The target was a glyoxalase from Actinomycetes.

Target sequence: MSSELRPKLLVSDADSAIDFYTQALGAELILRIADDHGVVNHAELTLDSVVFALAQSVEEWGWNDPESVGGSPVLIMLTVSDPDATVGHMVKHGAELVIPVDNRPYGKRQGRVKDPFGHLWVISGEPR

Starting minibinder: SSEREARERALVSLLKFLLNLLFDAKSKGDDERMREIAKVVREIRQKTDSPWVRYVARAVLDAL

Predicted structure:
Amino acid sequence: MSSELRPKLLVSDADSAIDFYTQALGAELILRIADDHGVVNHAELTLDSVVFALAQSVEEWGWNDPESVGGSPVLIMLTVSDPDATVGHMVKHGAELVIPVDNRPYGKRQGRVKDPFGHLWVISGEPR
Amino acid sequence: SSEREARERALVSLLKFLLNLLFDAKSKGDDERMREIAKVVREIRQKTDSPWVRYVARAVLDAL
């Protein structure tokens, strides 16, 4: 048995986040669990070989989204085949470009974006 | 089969309902209620022959 890591991203509007990650990253929604008021308390999406979760923020549970606490202390490192295209798709769907895509001296092509929910992504791939 | 798929859908719907009950119990600080509901989820996970039902049951226990 090996370890698994499945981060749960807290967001201000879970269905909007599902739409963003599916459209911008090509993620696939595989599980959505909502209460009878439509609040999504757990969802899981796949991105190729990885799974991550997300949920609507709930202040009383200490589930705070990055915007509500003034930023995110986490960088999510995502390796993709075409970092230029991925960053472009994210920005097209509302992400803020933080560091433009460029070849880095350590041999990767990377850009940094803040998604519409305040999560920070380093989009990484191979140089052109 | 269609019968197996229908049972799978019913168990998944039950598991989603049980997660909502778990969140309600958590909000009320009702640890005994949480234990009782979690026991039902674990029994479903243990007894099912459906990989998908097993996955959802694990997700329910991990979601809190």
């Amino acid at each position: 048995m090996s370890s698994e890591l499945r981060p749960k991203l807290l967001v201000s509007d879970a269905d909007s986040a599902i739409d963003f990650y599916t459209q911008a990253l090509g993620a696939e929604l595989i599980l959505r669990i909502a209460d009878d008021h439509g609040v999504v308390n757990h969802a899981e999406l796949t991105l190729d070989s990885v799974v991550f979760a997300l949920a609507q923020s709930v202040e009383e549970w200490g589930w705070n989204d990055p915007e509500s606490v003034g930023g995110s202390p986490v960088l999510i490192m995502l390796t993709v085949s075409d970092p230029d295209a991925t960053v472009g798709h994210m920005v097209k769907h509302g992400a803020e470009l933080v560091i433009p895509v460029d070849n880095r001296p350590y041999g990767k092509r990377q850009g940094r974006v803040k998604d519409p929910f305040g999560h920070l992504w380093v989009i990484s791939g191979e140089p052109r | 089969s269609s019968e197996r798929e229908a049972r799978e859908r019913a168990l998944v719907s039950l598991l989603k309902f049980l997660l909502n009950l778990l969140f309600d119990a958590k909000s009320k600080g009702d640890d005994e209620r949480m234990r009782e509901i979690a026991k039902v989820v674990r029994e479903i996970r243990q007894k099912t022959d459906s990989p998908w039902v097993r996955y959802v049951a694990r997700a329910v226990l991990d979601a809190l």

Every structure and binding outcome here was computed rather than measured.

## Variant 1

L19Y+R58E was predicted to bind far worse than the start, our initial working design. Binder Leu19, on helix 1, had rested against target Ile33, while Arg58, on helix 3, had formed a salt bridge with target Glu44. The variant could not be placed reliably, so repulsion between the glutamates is only a plausible cause.

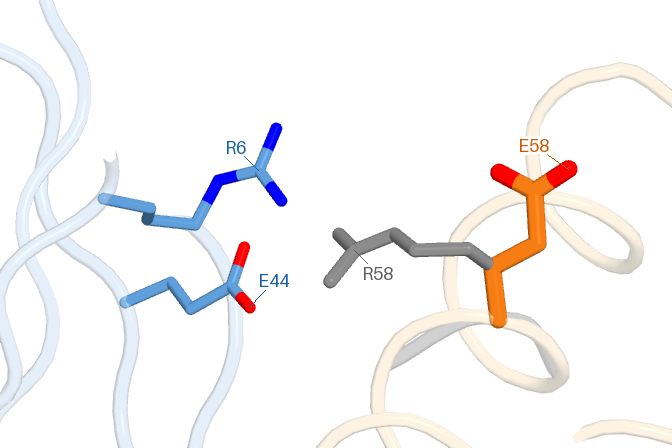
R58E, laid onto the earlier pose near target Arg6 and Glu44, with the old side chain gray, the new one orange and target residues blue. Throughout, dashed lines are the polar contacts of just the one model drawn; the text follows the consensus of the predictions, so the two can differ.

## Variant 2

With F23I+V60L, the modelled interface deteriorated. On helix 1, Phe23 had lain against target Asn41, Trp61 and Trp63; the smaller isoleucine met Asp35 and Trp61. Binder Lys16 and Asn20 lost their original hydrogen bonds to the target backbone, although Asn20 found target Asp36. Position 60 still only grazed target Ile33.

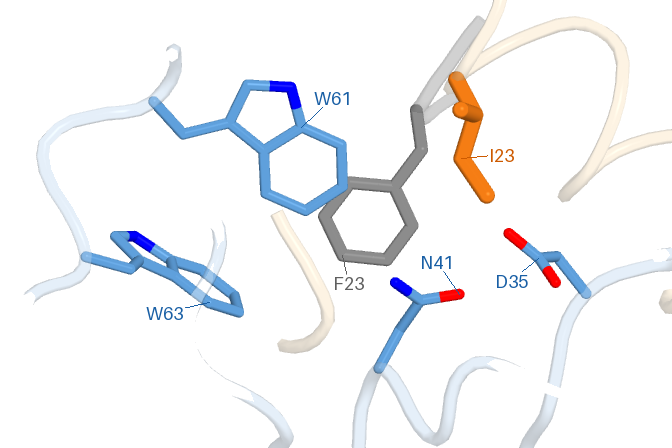
F23I with target Asp35, Asn41, Trp61 and Trp63.

## Variant 3

F23Y+V60A was predicted to bind worse. Tyrosine kept the ring's packing and added hydrogen bonds to target Lys8 and the Asn41 backbone, while alanine gave up a faint contact with target Ile33. Losing the binder's Lys16 hydrogen bond, and Arg58's switch from target Glu44 to Glu4, may have outweighed the gains.

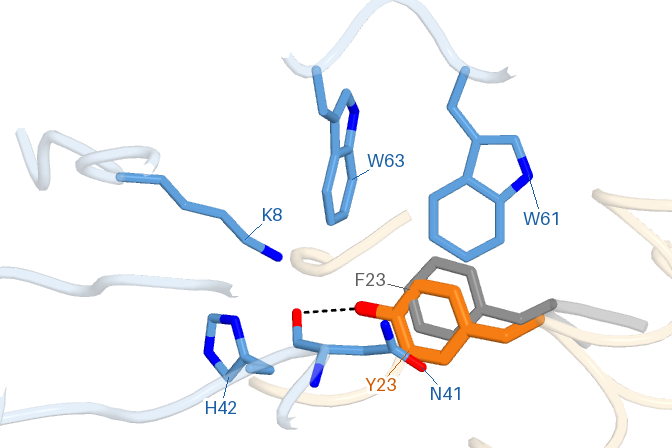
F23Y with target Lys8, Asn41, His42, Trp61 and Trp63.

## Variant 4

Under R58T+A63V, the modelled interface deteriorated sharply. Threonine lost the salt bridge to target Glu44. At the end of helix 3, valine still touched target His42, but the hydrogen bond from its backbone to target Lys8 was gone. Either loss could have mattered.

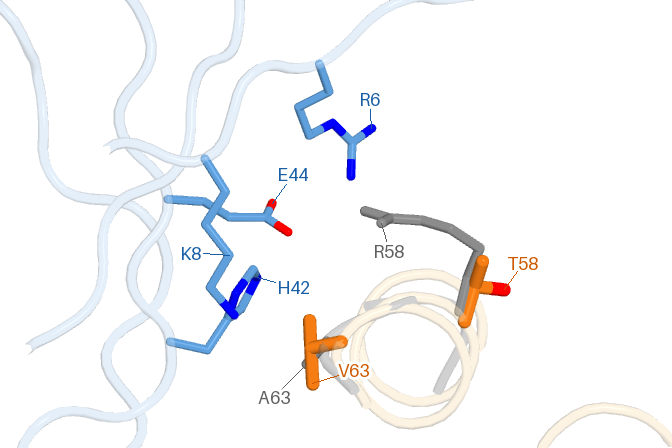
R58T+A63V with target Arg6, Lys8, His42 and Glu44.

## Variant 5

K16W+V56L made predicted binding far worse. Binder Lys16 had bonded to the backbone of target Arg32 and leaned on Ile33, while binder Val56 had covered target Leu31. Neither replacement held a steady contact, and the binder sat differently, suggesting that the added bulk fitted poorly along this strand.

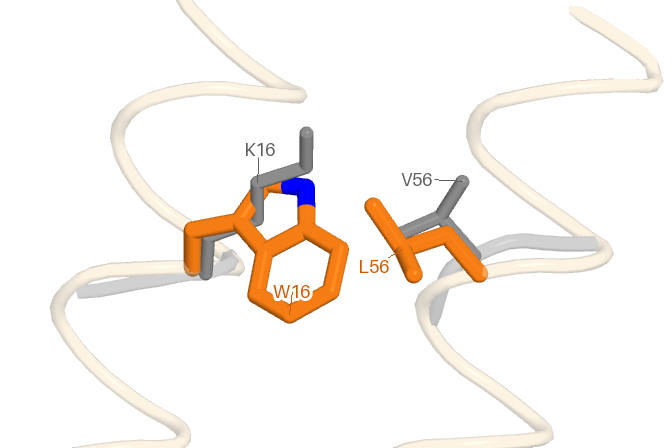
K16W+V56L, with the old binder laid onto the new pose.

## Variant 6

S27D+Y55Q was predicted to bind much worse, with no dependable placement. Binder Ser27 had hydrogen-bonded to target Glu60 and Trp61, so aspartate may have met repulsion. On helix 3, Tyr55 had lain across target Ile30 and bonded to Glu44, a double role glutamine might struggle to fill.

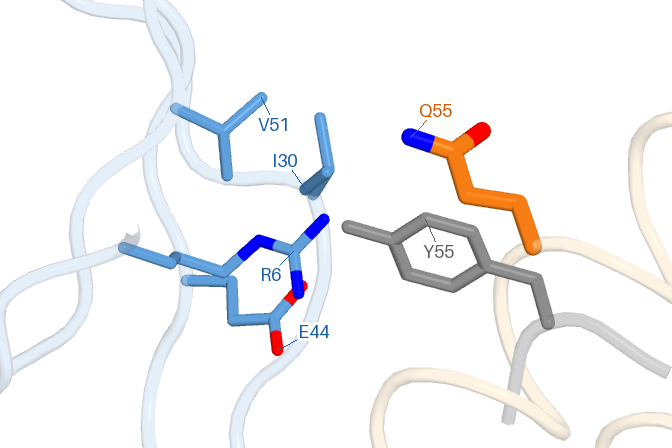
Y55Q with target Arg6, Ile30, Glu44 and Val51.

## Variant 7

With K16L+L19Y, the modelled interface deteriorated greatly, leaving the pose uncertain. Both original residues had touched target Ile33. Leucine's side chain cannot reproduce lysine's hydrogen bond, and tyrosine may have brought a hydroxyl into an unsuitable spot.

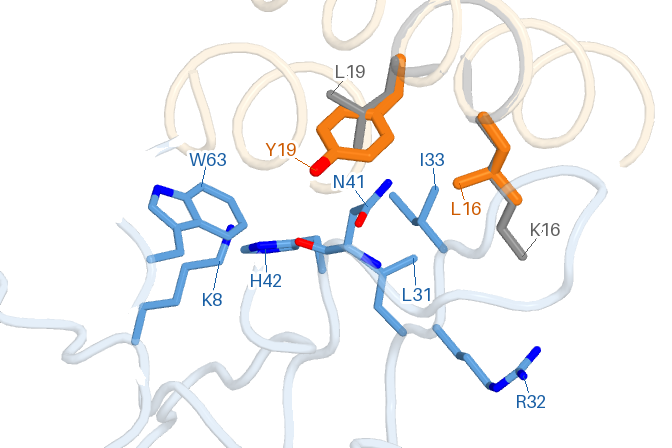
K16L+L19Y, laid onto the earlier pose with target Lys8, Leu31, Arg32, Ile33, Asn41, His42 and Trp63.

## Variant 8

L19F+N20Q was predicted to bind better and became the working design. Where leucine had met only target Ile33, phenylalanine also reached Asn41 and His42. Next door, glutamine lay against target Ala34 and Asp35 but lost asparagine's hydrogen bond to the Ala34 backbone. The broader nonpolar ring seems the likelier benefit, though the mutations came together. Elsewhere, binder Phe23 traded target Trp63 for Val58, and binder Arg58 traded target Glu44 for Glu4.

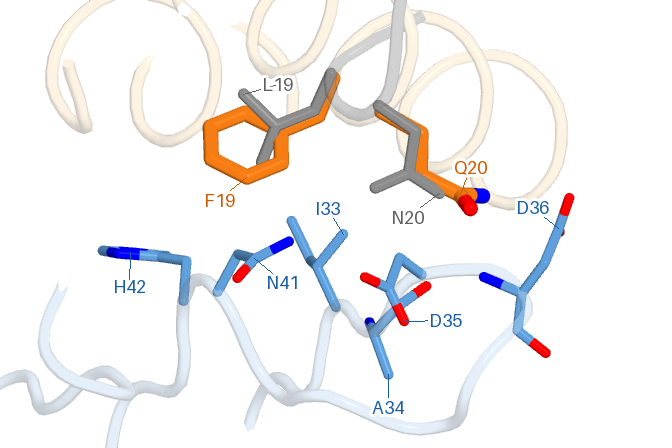
L19F+N20Q with target Ile33, Ala34, Asp35, Asp36, Asn41 and His42.

## Variant 9

F23Y+W52R left predicted binding about the same and was not kept. Tyrosine held target Asn41 and Trp61 but lost Val58. On helix 3, Trp52 had only brushed target Ile30, whereas arginine hydrogen-bonded to its backbone. These changes may have cancelled, or each mattered little.

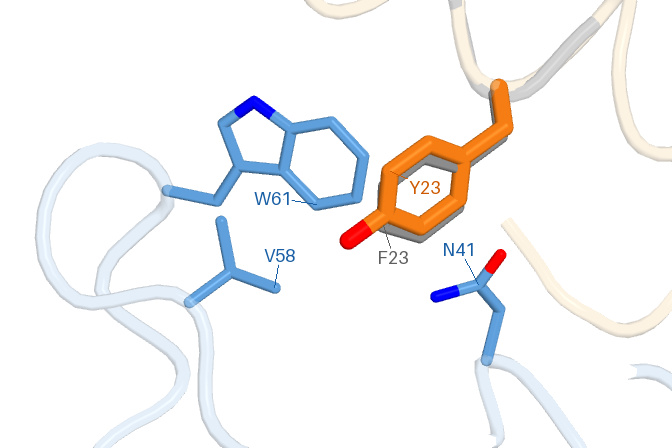
F23Y with target Asn41, Val58 and Trp61.

## Variant 10

F19H+F23V was predicted to bind far worse, and no trustworthy pose emerged. Together, the phenylalanines had covered target Ile33, Asn41, His42, Val58 and Trp61. A polar histidine and a short valine probably could not replace that broad surface.

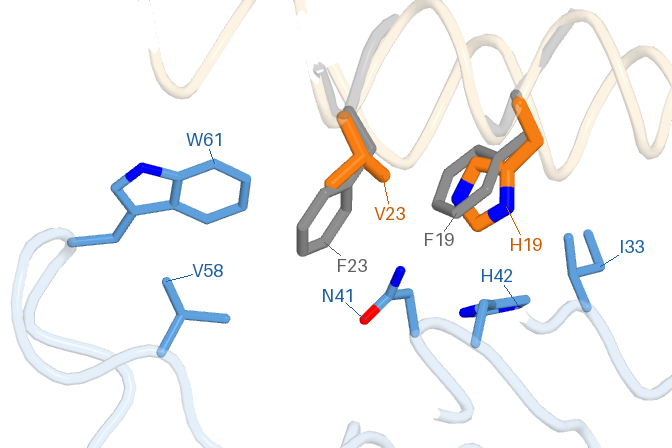
F19H+F23V, laid onto the earlier pose with target Ile33, Asn41, His42, Val58 and Trp61.

## Variant 11

After F19L+Q20L, the modelled interface deteriorated severely. Binder position 19 fell back to target Ile33 alone, and binder Lys16 lost its hydrogen bond. Leu20 kept glutamine's neighbours, target Ala34 and Asp35, but a greasy side chain may suit that acidic loop poorly.

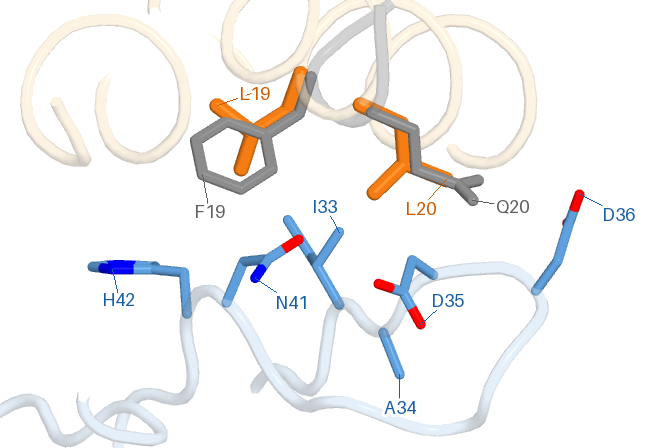
F19L+Q20L with target Ile33, Ala34, Asp35, Asp36, Asn41 and His42.

## Variant 12

For F23Q+A63Q, predicted binding was far worse, with no reliable pose. Glutamine removed the ring that had faced target Asn41, Val58 and Trp61, and at binder position 63 it may have crowded alanine's place beside target Lys8 and His42.

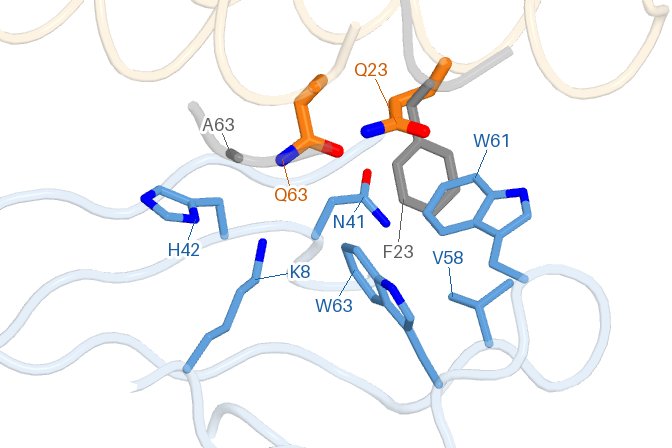
F23Q+A63Q with target Lys8, Asn41, His42, Val58, Trp61 and Trp63.

## Variant 13

With F23R+E43K, predicted binding held about steady, so the working design stayed. Arginine lost target Val58 but still lay against Asn41 and Trp61; its long chain and flat tip may partly mimic a ring. Position 43, on helix 2, had no lasting target contact before or after.

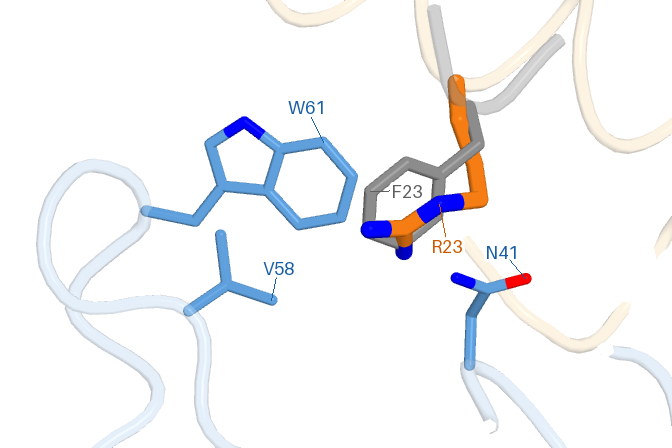
F23R with target Asn41, Val58 and Trp61.

## Variant 14

K26S+R58N was predicted to bind much worse. On helix 1, serine touched target Trp61 as lysine had, though binder Phe23 slipped off target Val58. Asparagine lost Arg58's salt bridge to target Glu4 and gained nothing, again suggesting a need for a long, positive side chain there.

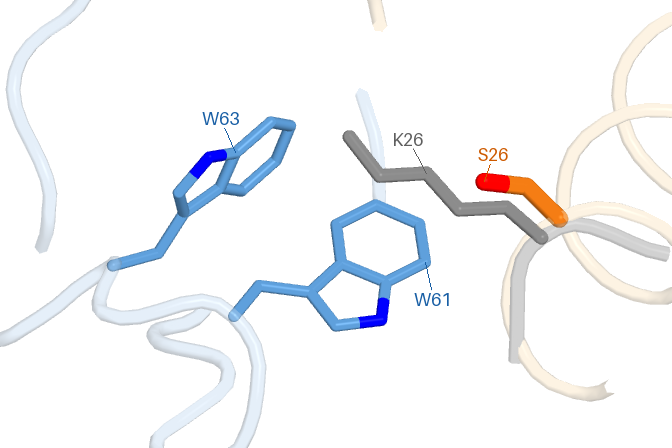
K26S with target Trp61 and Trp63.

## Variant 15

With Q20N+D62E, the modelled interface improved, and both mutations were carried forward. Restoring asparagine recovered the hydrogen bond to the backbone of target Ala34, now with Phe19 in the binder. On helix 3, the longer glutamate kept aspartate's salt bridge to target Arg6, which also gained a hydrogen bond from binder Tyr55. Either mutation could have helped.

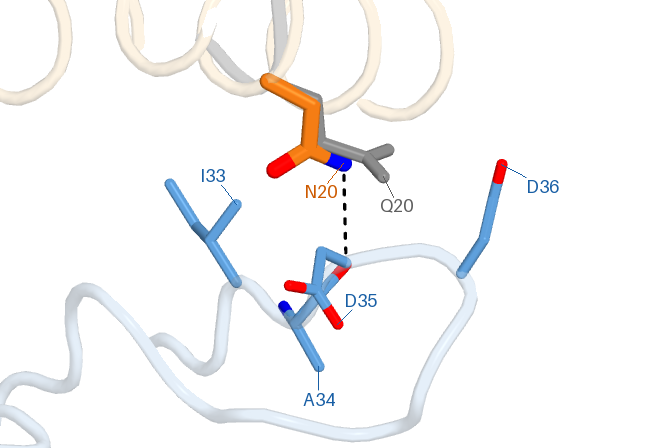
Q20N with target Ile33, Ala34, Asp35 and Asp36.

## Variant 16

A59R+A63H made the modelled interface deteriorate sharply. Binder Ala59 had only skimmed target Leu31, His42 and Glu44; arginine bridged to target Glu4 and Glu44 but pressed against positive Arg6. Histidine replaced Ala63's backbone bond with another hydrogen bond to target Lys8, and binder Tyr55 lost target Arg6 and Ile30. The larger residues may have unseated helix 3 despite their new bonds.

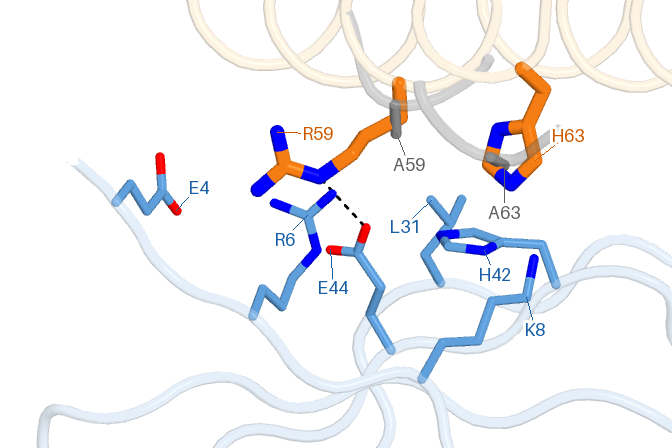
A59R+A63H with target Glu4, Arg6, Lys8, Leu31, His42 and Glu44.

## Variant 17

A38R+W52R was predicted to bind better and became the working design. Arg52 again turned a glancing contact with target Ile30 into a hydrogen bond to its backbone, while binder Tyr55 gained target Leu31 and binder Arg58 returned to target Glu44. Position 38, on helix 2, made no steady contact in either form. Since W52R had brought no net gain alongside F23Y, the contacts do not settle the credit.

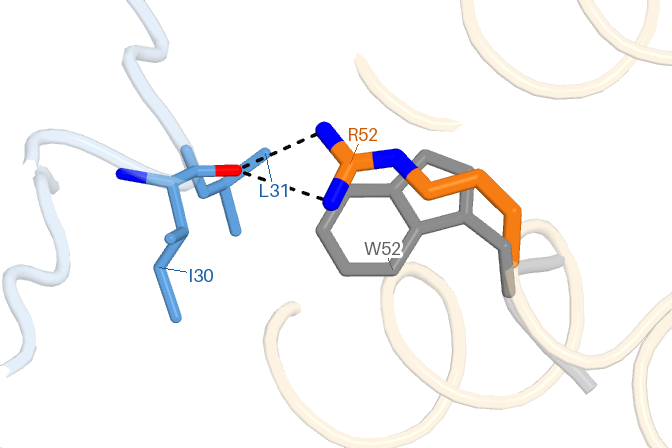
W52R with target Ile30 and Leu31.

## Variant 18

R58N+A59Q was predicted to bind far worse. Glutamine reached further than alanine, bonding to target Arg6 and resting on Leu31 and Glu44. But asparagine forfeited the Glu44 salt bridge, and binder Tyr55 lost target Leu31. Missing charge, crowding or both may have been responsible.

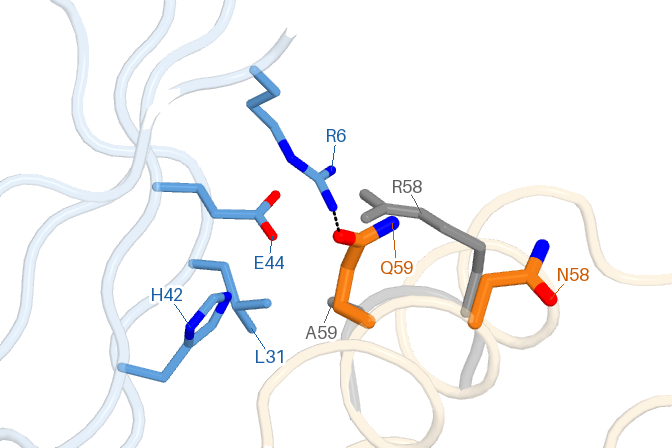
R58N+A59Q with target Arg6, Leu31, His42 and Glu44.

## The resulting design

Variant 17 was the overall best. Carrying L19F+A38R+W52R+D62E, it had a confidently modelled interface and was predicted to bind far better than the start.

Final sequence: SSEREARERALVSLLKFLFNLLFDAKSKGDDERMREIRKVVREIRQKTDSPRVRYVARAVLEAL

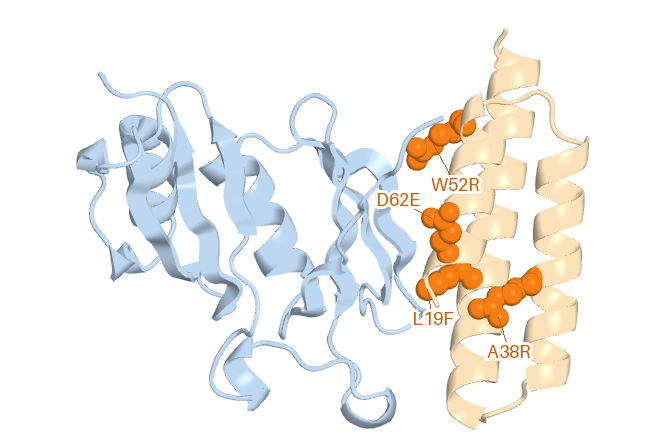
The whole final complex, with the target pale blue, the binder pale orange and side chains differing from the start as orange spheres.

So what did this target want? On binder helix 1, the predictions favored phenylalanine at 19, over target Ile33, Asn41 and His42, and a large, flat group at 23, against target Trp61. Phenylalanine served there, though tyrosine and arginine were tolerated in some pairings. Binder Lys16 and Asn20 supplied hydrogen bonds to the target's strand backbone.

On helix 3, they favored Arg52 for the backbone of target Ile30, Tyr55 and Val56 for packing around target Leu31, and complementary charges: Arg58 for target Glu44 and Glu62 for target Arg6. Small alanines were preferred at 59 and 63.

The predictions disfavored polar rings at binder position 19, smaller residues at 23, bulk at 59 or 63, and replacing Lys16 or Arg58. Because the mutations came in pairs, each of these preferences remains an inference.